# A nanobody against a DUF6998 domain-containing protein

The target is a DUF6998 domain-containing protein from Erythrobacteraceae: MTQKHATQTIKEGLADALDELEDPDRNGKKPTLNGQWLGALGEHLVAKAYRATHAGHRVEQYDLEFGAENIEVKSTQADRITNRSLAKKRCSHVAYVRFEAVGTDLWVREMYIRRRGKPGDRPNDPENPRVSEKDRRDLLPSPDGFMIDLRKLSEDPWG

The starting nanobody, numbered sequentially along its chain: QVQLQESGGGLVQAGGSLRLSCAASGITSINYQVAWYRQTPGKQRERIAIIINADTTIYVDSVKGRFTISRDDAKNTMYLQMNSLIPEDTAVYYCNLLEFAGLSFTKFWGRGTQVTVSS

Here is the predicted structure of the unmutated complex.
């Protein structure tokens, strides 16, 4: 999505996300965060970390651009990143972001980018790419993870 | 620093109306989201109405058609018009504000005002 649309999506879903994260009765249960909101947040974070720009408003087949790279961003709060359908996407690369809520805080535990694979491309297999634990953190500002300060999303922790 | 002060609460008969106000001081931007929450003893605070942007308001089902959130930017005040009140609306009502600078924000809460609806 465009930078304006991603920004608008983040802001419009923020109250719901904060209510869910800050719910005192949640007591260790995983929060139910909106998937479109996580998607927009993931795009924002990858754009900053990778120095990519958002695609134009007419582009629906990928999210970000970096030189000749057309990047699709896939975000999840599942316990593990799984390969997701790219059938309708015309991307050259896929960025993955895995979020985890810990108490009232939201963490990025994995964030990495890979060239979109084809049969026989071992490190770029789109169905189940082999990615080491270290490589799953390539785009993080720290190997231990990254706690998102939702109050300061305009800031650049990579910078 | 932004400070929020609720007013307009009190005791009202079922079927009646109240208008809550939330006066904000110290606001440095018109780029903010405003909401009303309510809380009954022993339960978590519930957001019942929010103005996300100039054209978008959202209500929980239990208040749709009865409550109206609004804001007056000239007075830095927001309102909750509550009509057709029922005893289940009895709660402490809190004003909430998210003040944005770009994507950065600060969250502010009012002290709350009691609304009691008698049968």
């Amino acid at each position: 999505m465009t930078q304006k649309h991603a920004t608008q999506t983040i802001k419009e879903g923020l109250a719901d996300a904060l209510d869910e994260l800050e719910d005192p009765d949640r007591n260790g249960k995983k929060p139910t965060l909106n998937g479109q909101w996580l998607g927009a947040l993931g795009e924002h974070l990858v754009a900053k970390a990778y120095r990519a720009t958002h695609a134009g408003h007419r582009v629906e087949q990928y999210d970000l651009e970096f030189g000749a790279e057309n990047i699709e961003v896939k975000s999840t709060q599942a316990d593990r990143i799984t390969n997701r359908s790219l059938a309708k996407k015309r991307c050259s690369h896929v960025a993955y972001v895995r979020f985890e809520a810990v108490g009232t805080d939201l963490w990025v535990r994995e964030m990495y980018i890979r060239r979109r694979g084809k049969p026989g491309d071992r490190p770029n297999d789109p169905e189940n790419p082999r990615v080491s634990e270290k490589d799953r953190r390539d785009l993080l500002p720290s190997p231990d993870g990254f706690m998102i300060d939702l109050r300061k999303l305009s800031e650049d922790p990579w910078g | 620093q932004v400070q929020l002060q609720e007013s307009g609460g009190g005791l009202v008969q079922a079927g009646g109306s109240l208008r809550l106000s939330c006066a904000a001081s110290g606001i440095t931007s018109i780029n903010y989201q405003v909401a009303w929450y309510r809380q009954t003893p022993g339960k978590q605070r519930e957001r019942i109405a929010i103005i996300i942007n100039a054209d978008t308001t959202i209500y929980v089902d239990s208040v749709k058609g009865r409550f109206t959130i609004s804001r007056d930017d000239a007075k830095n005040t927001m309102y909750l018009q509550m009509n057709s009140l029922i005893p289940e609306d009895t709660a402490v009502y809190y004003c909430n504000l998210l003040e944005f600078a770009g994507l950065s924000f600060t969250k502010f809460w009012g002290r709350g005002t009691q609304v009691t609806v008698s049968s």

Every structure and binding outcome here is a computer prediction, and none is a measurement.

## The CDR3 loop

What happens when the binder's Gly102 and Phe105 both go to Leu? The step is predicted to be strongly deleterious, so the starting design remains the current lead. Phe105 rests against the target's Leu14, Leu18, Leu150 and Arg151 and pairs with Arg151 through backbone hydrogen bonding, while Gly102 only grazes the target. The variant cannot be placed reliably. Leucine may fill less of the ring's space at 105, or restrict the loop at 102.

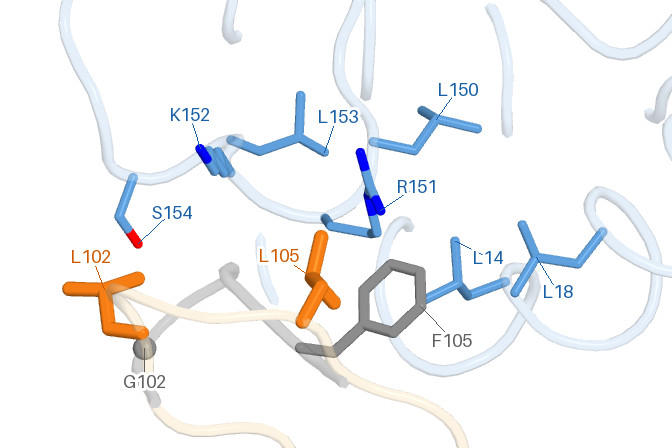
Phe105 to Leu and Gly102 to Leu, overlaid on the earlier pose near target Leu14, Leu18 and Leu150, with old side chains gray, new ones orange and target residues blue. Dashes in these pictures mark polar contacts in a single prediction; the description keeps to bonds found in a majority of the models.

How do Leu103 to Tyr and Lys107 to Asn fare? They are far inferior by the score. In the current lead, Leu103 nestles among the target's Thr7, Ile10, Lys11, His44 and Leu153, and Lys107 forms a salt bridge with target Glu22. No dependable pose emerges for the variant. Tyrosine may be too bulky for that niche, and asparagine has no charge to offer Glu22.

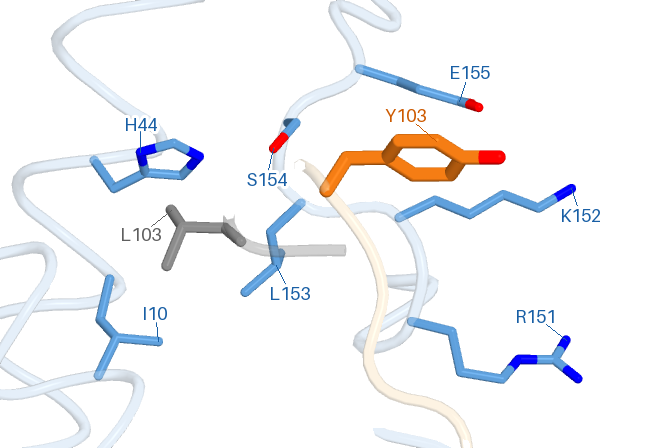
Leu103 to Tyr, overlaid on the earlier pose near target Ile10, His44 and Leu153.

What about Leu98 to Met with Phe100 to Tyr? This pair is predicted to be highly deleterious. Leu98 just brushes target Leu14, while Phe100 lies against target Lys11 and Leu14. The variant's placement is uncertain, but tyrosine's hydroxyl could be costly if buried without a partner.

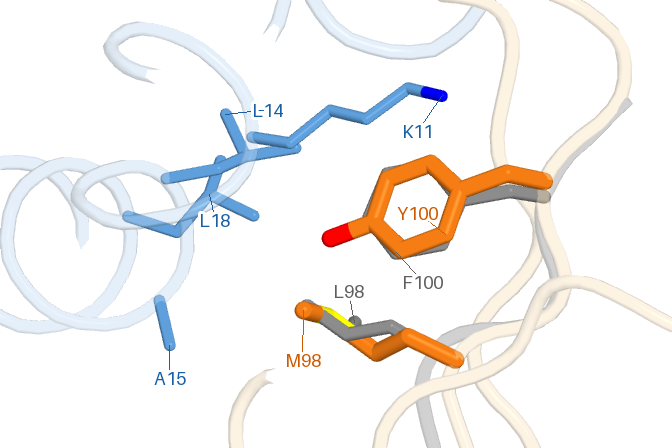
Phe100 to Tyr and Leu98 to Met beside target Lys11, Leu14, Ala15 and Leu18.

Where do Gly102 to Asp and Phe105 to Trp leave the design? It is much inferior by the score, with no trustworthy pose. Tryptophan may overfill Phe105's space among the target's leucines. Alternatively, the loop may need Gly102, which hardly meets target Lys11 and Ser154 but can adopt backbone angles that other residues disfavor.

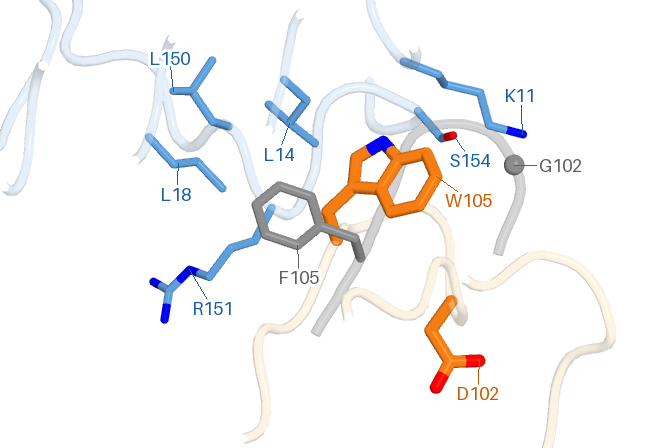
Phe105 to Trp and Gly102 to Asp, overlaid on the earlier pose near target Lys11, Leu14, Leu18 and Leu150.

What if Phe100 to Tyr is combined with Phe105 to Trp? The prediction is strongly deleterious. Both original rings touch target Leu14, and both replacements are larger and add a polar group. Crowding is plausible, though the variant's position is too uncertain to show it.

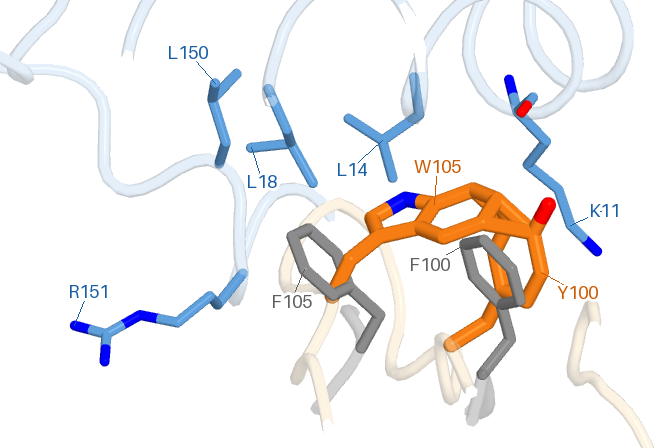
Phe105 to Trp and Phe100 to Tyr, overlaid on the earlier pose near target Lys11, Leu14 and Leu18.

## The three CDRs along the target's helical face

What comes of Gln33 to Arg in CDR1, with Leu98 to Pro? By the score, the variant is far inferior. Gln33 hydrogen-bonds to the backbone of target Lys11, and arginine would bring a longer, positive side chain near that lysine. Proline could also distort the base of CDR3. With no reliable pose, both remain inferences.

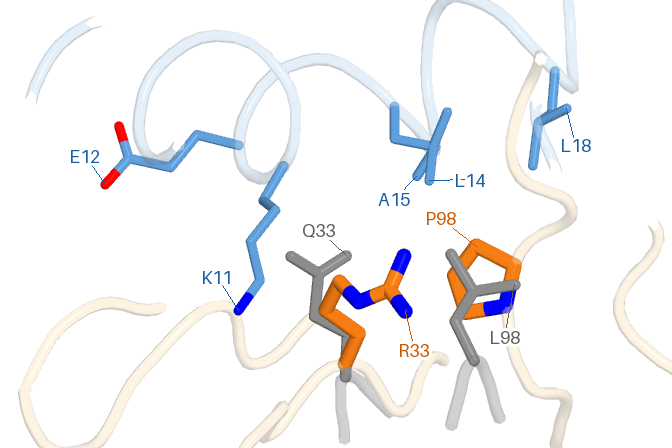
Gln33 to Arg and Leu98 to Pro, overlaid on the earlier pose near target Lys11, Glu12 and Leu14.

How does the binder take Asn53 to Asp in CDR2, with Leu103 to Trp? The step is predicted to be severely deleterious. Asn53 hydrogen-bonds to target Glu12, which an aspartate would be expected to repel. Tryptophan, like tyrosine, may not fit Leu103's niche. The variant's own contacts cannot be established.

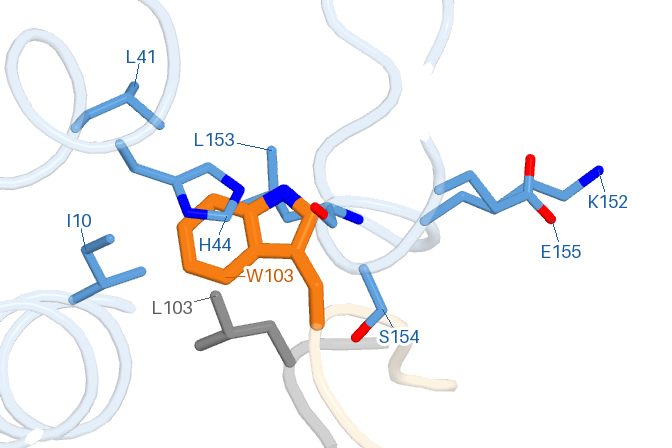
Leu103 to Trp, overlaid on the earlier pose near target Ile10, Leu41, His44 and Leu153.

What is the effect of Gln33 to Asp and Lys107 to Leu? The result is greatly inferior by the score and has no well-defined pose. Aspartate is shorter than glutamine and lacks its hydrogen-bond donor, so it may fail to hold the backbone of target Lys11. Leucine cannot supply the salt bridge to target Glu22.

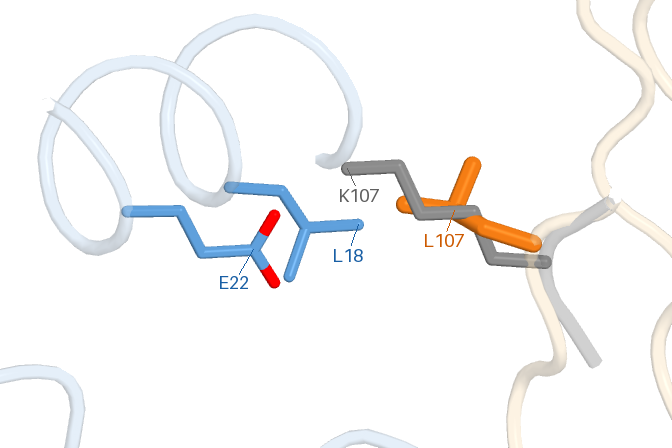
Lys107 to Leu, overlaid on the earlier pose near target Leu18 and Glu22.

And Leu98 to Phe with Phe105 to Met? These swaps are predicted to be strongly deleterious, and the binder's position is unresolved. A ring at 98 may crowd target Leu14, while flexible methionine may be a poor substitute for the flat face of Phe105. Leu, Trp and Met at 105 have all appeared in much inferior variants, though never alone.

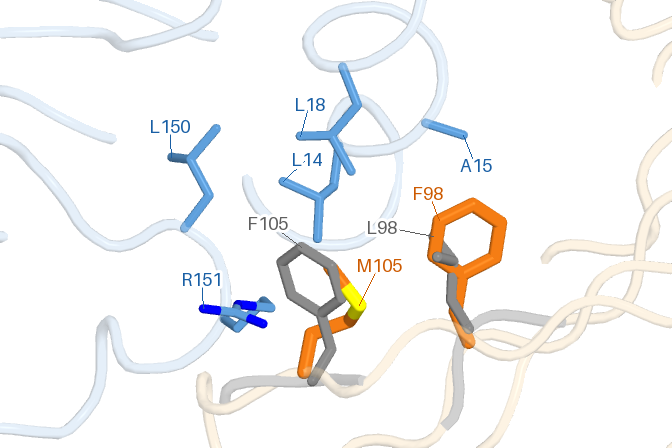
Phe105 to Met and Leu98 to Phe beside target Leu14, Leu18 and Leu150.

What do Asn31 to Asp in CDR1 and Ile52 to Leu in CDR2 do? Together they are predicted to be beneficial, and the variant becomes the current lead. Asn31's hydrogen bond to target Lys11 becomes a salt bridge from Asp31, which adds a complementary charge with almost no change in size. Leu52 leans on target Glu12 as isoleucine does. The charge pair is the more visible explanation, but neither swap is isolated.

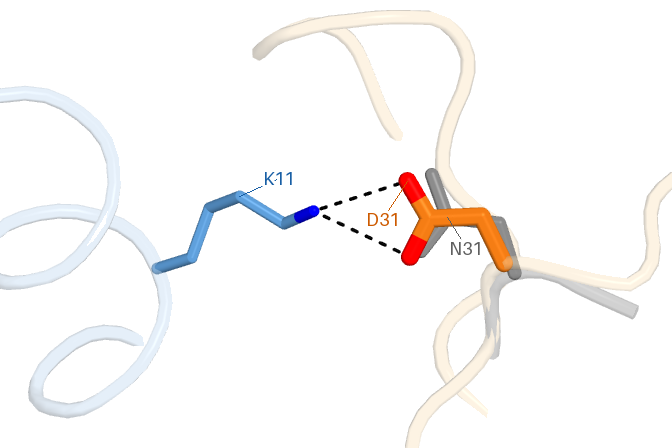
Asn31 to Asp beside target Lys11.

How do Leu52 to His and Leu103 to Met compare with this new lead? They are inferior by the score and are not kept. His52 still touches target Glu12, but the binder's Asn53 loses its hydrogen bond to that residue. Met103 retains most of leucine's neighbors and its backbone hydrogen bond to target Ser154, yet no longer lies against Lys11 or Ser154. A looser fit at either site could be responsible.

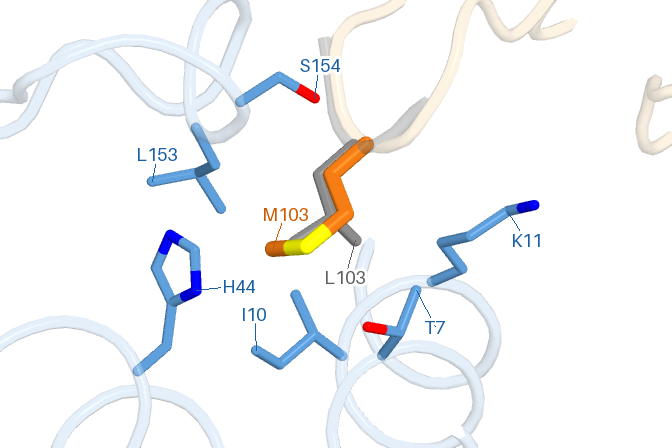
Leu103 to Met among target Thr7, Ile10, Lys11, His44 and Leu153.

What follows from Leu98 to Pro with Leu103 to Arg? A heavily deleterious effect is predicted, and the variant finds no convincing placement. In the current lead, Leu98 rests on target Leu14, and proline would shorten that side chain and constrain the backbone. Arginine at 103 would bring a positive charge to a largely nonpolar niche bordered by target Lys11.

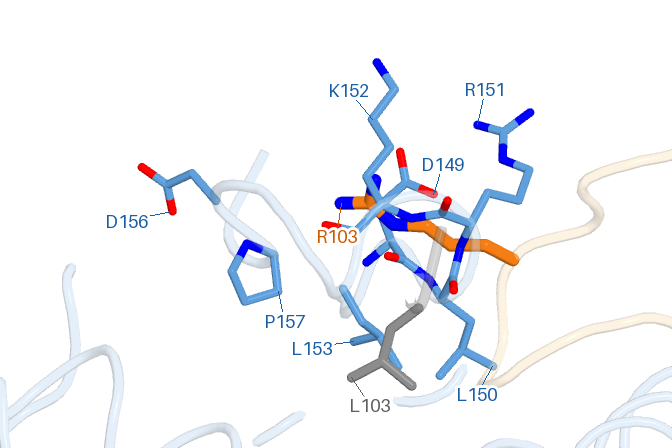
Leu103 to Arg, overlaid on the earlier pose near target Asp149, Leu150, Arg151 and Leu153.

What if Asp31 returns to Asn while Leu103 goes to Met? The variant is far inferior by the score. Asn31 only skims target Lys11, so the salt bridge is gone, and the binder's framework Arg47 loses its hydrogen bond to the backbone of target Ala15. Met103 keeps nearly all of leucine's contacts. The drop exceeds that of the other Met103 variant, which retains Asp31, suggesting that the charge at 31 matters.

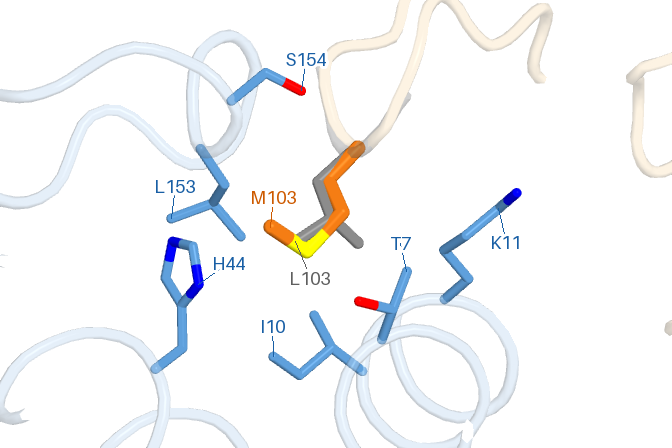
Leu103 to Met beside target Ile10, Lys11, His44, Leu153 and Ser154.

## CDR3 and the target's loop around Ser154

How do Leu52 to Tyr and Ser104 to Tyr perform? They are predicted to be strongly deleterious. Tyr52 adds a hydrogen bond to the backbone of target Glu12. Tyr104 spreads over target Lys152, Ser154 and Glu155 and hydrogen-bonds to Glu155, but gives up serine's hydrogen bonds to Arg151 and Ser154. The binder's Arg47 and Asn53 also lose their hydrogen bonds to target Ala15 and Glu12. The large rings may win local contacts at the expense of the overall fit.

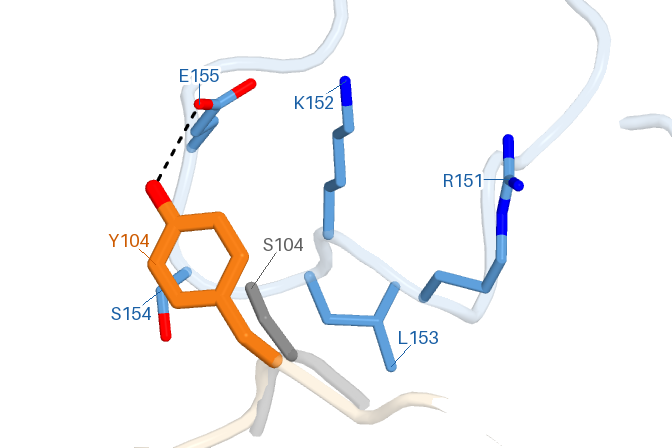
Ser104 to Tyr beside target Lys152, Ser154 and Glu155.

What about Ala101 to Thr with Ser104 to Asn? This step is superior by the score, and both swaps enter the current lead. Thr101, like alanine, makes only glancing contact with target Ser154. Asn104 trades serine's hydrogen bond to the backbone of target Arg151 for backbone partners at Leu153 and Ser154, and settles against Lys152 and Ser154. A compact amide seems suited to this loop's exposed backbone, although Thr101 may contribute by shaping CDR3.

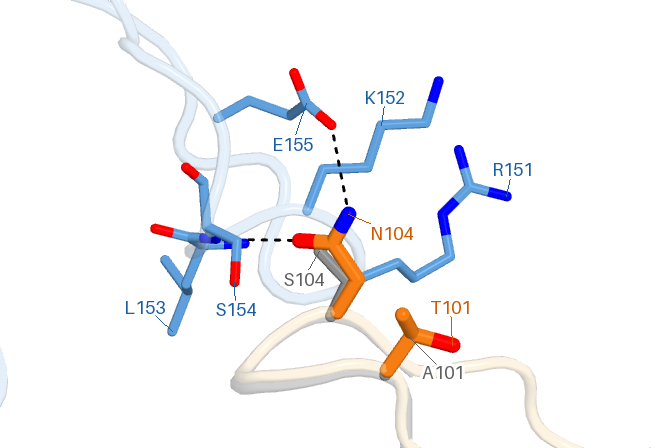
Ser104 to Asn and Ala101 to Thr beside the target loop from Arg151 to Glu155.

What happens with Phe105 to Glu and Lys107 to Tyr? The prediction is severely deleterious, so the current lead stands. Glutamate would put a charge among target Leu14, Leu18 and Leu150, and tyrosine cannot form the salt bridge to target Glu22. The variant has no credible pose that could separate the two effects.

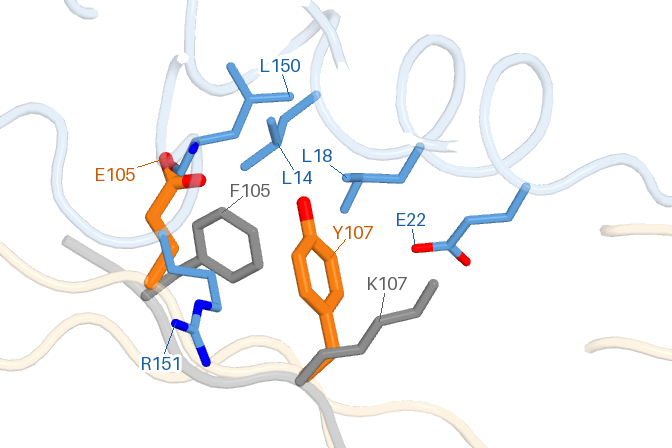
Phe105 to Glu and Lys107 to Tyr, overlaid on the earlier pose near target Leu14, Leu18, Glu22 and Leu150.

## The whole interface

The best design carries Asn31 to Asp, Ile52 to Leu, Ala101 to Thr and Ser104 to Asn. It is far superior to the start by the score, and its interface is predicted with confidence.

Its sequence is: QVQLQESGGGLVQAGGSLRLSCAASGITSIDYQVAWYRQTPGKQRERIAIILNADTTIYVDSVKGRFTISRDDAKNTMYLQMNSLIPEDTAVYYCNLLEFTGLNFTKFWGRGTQVTVSS

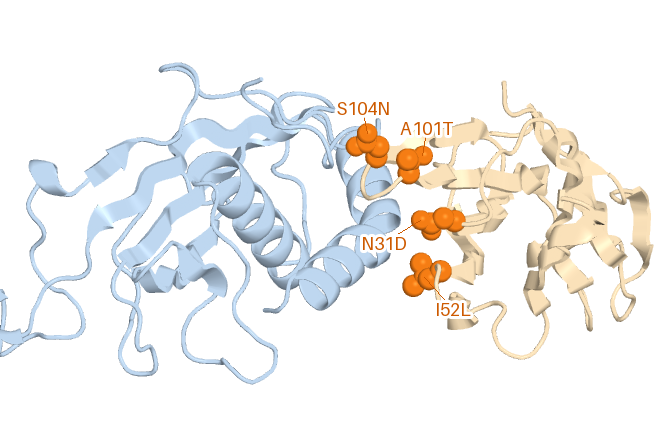
The final complex, with the target pale blue, the binder pale orange and side chains that differ from the start as orange spheres.

What does this target want from a binder? The predictions favor a nonpolar CDR3 core of Phe100, Leu103 and Phe105, covering the target's Ile10, Leu14, Leu18, Leu150 and Leu153. Around it they favor matched charges, with the binder's Asp31 facing target Lys11 and its Lys107 facing Glu22. In the framework, Arg47 pairs with target Asp16 and Asp19, and Tyr37 hydrogen-bonds to Asp19, though neither position is varied.

Neutral amides suit the target's exposed backbone, as Gln33 does at Lys11 and Asn104 does at Leu153 and Ser154. An aliphatic side chain at binder position 52 suits the contact with Glu12. The hydrogen bonds from Asn53 to Glu12 and from Arg47 to Ala15 appear dispensable, since the best design lacks both.

Because every step pairs two swaps, the warnings apply most firmly to combinations. The predictions disfavor resizing or charging the nonpolar core, replacing Leu98 or Gly102, putting a charge at 33, placing rings at 52 or 104, and removing the charges at 31 and 107.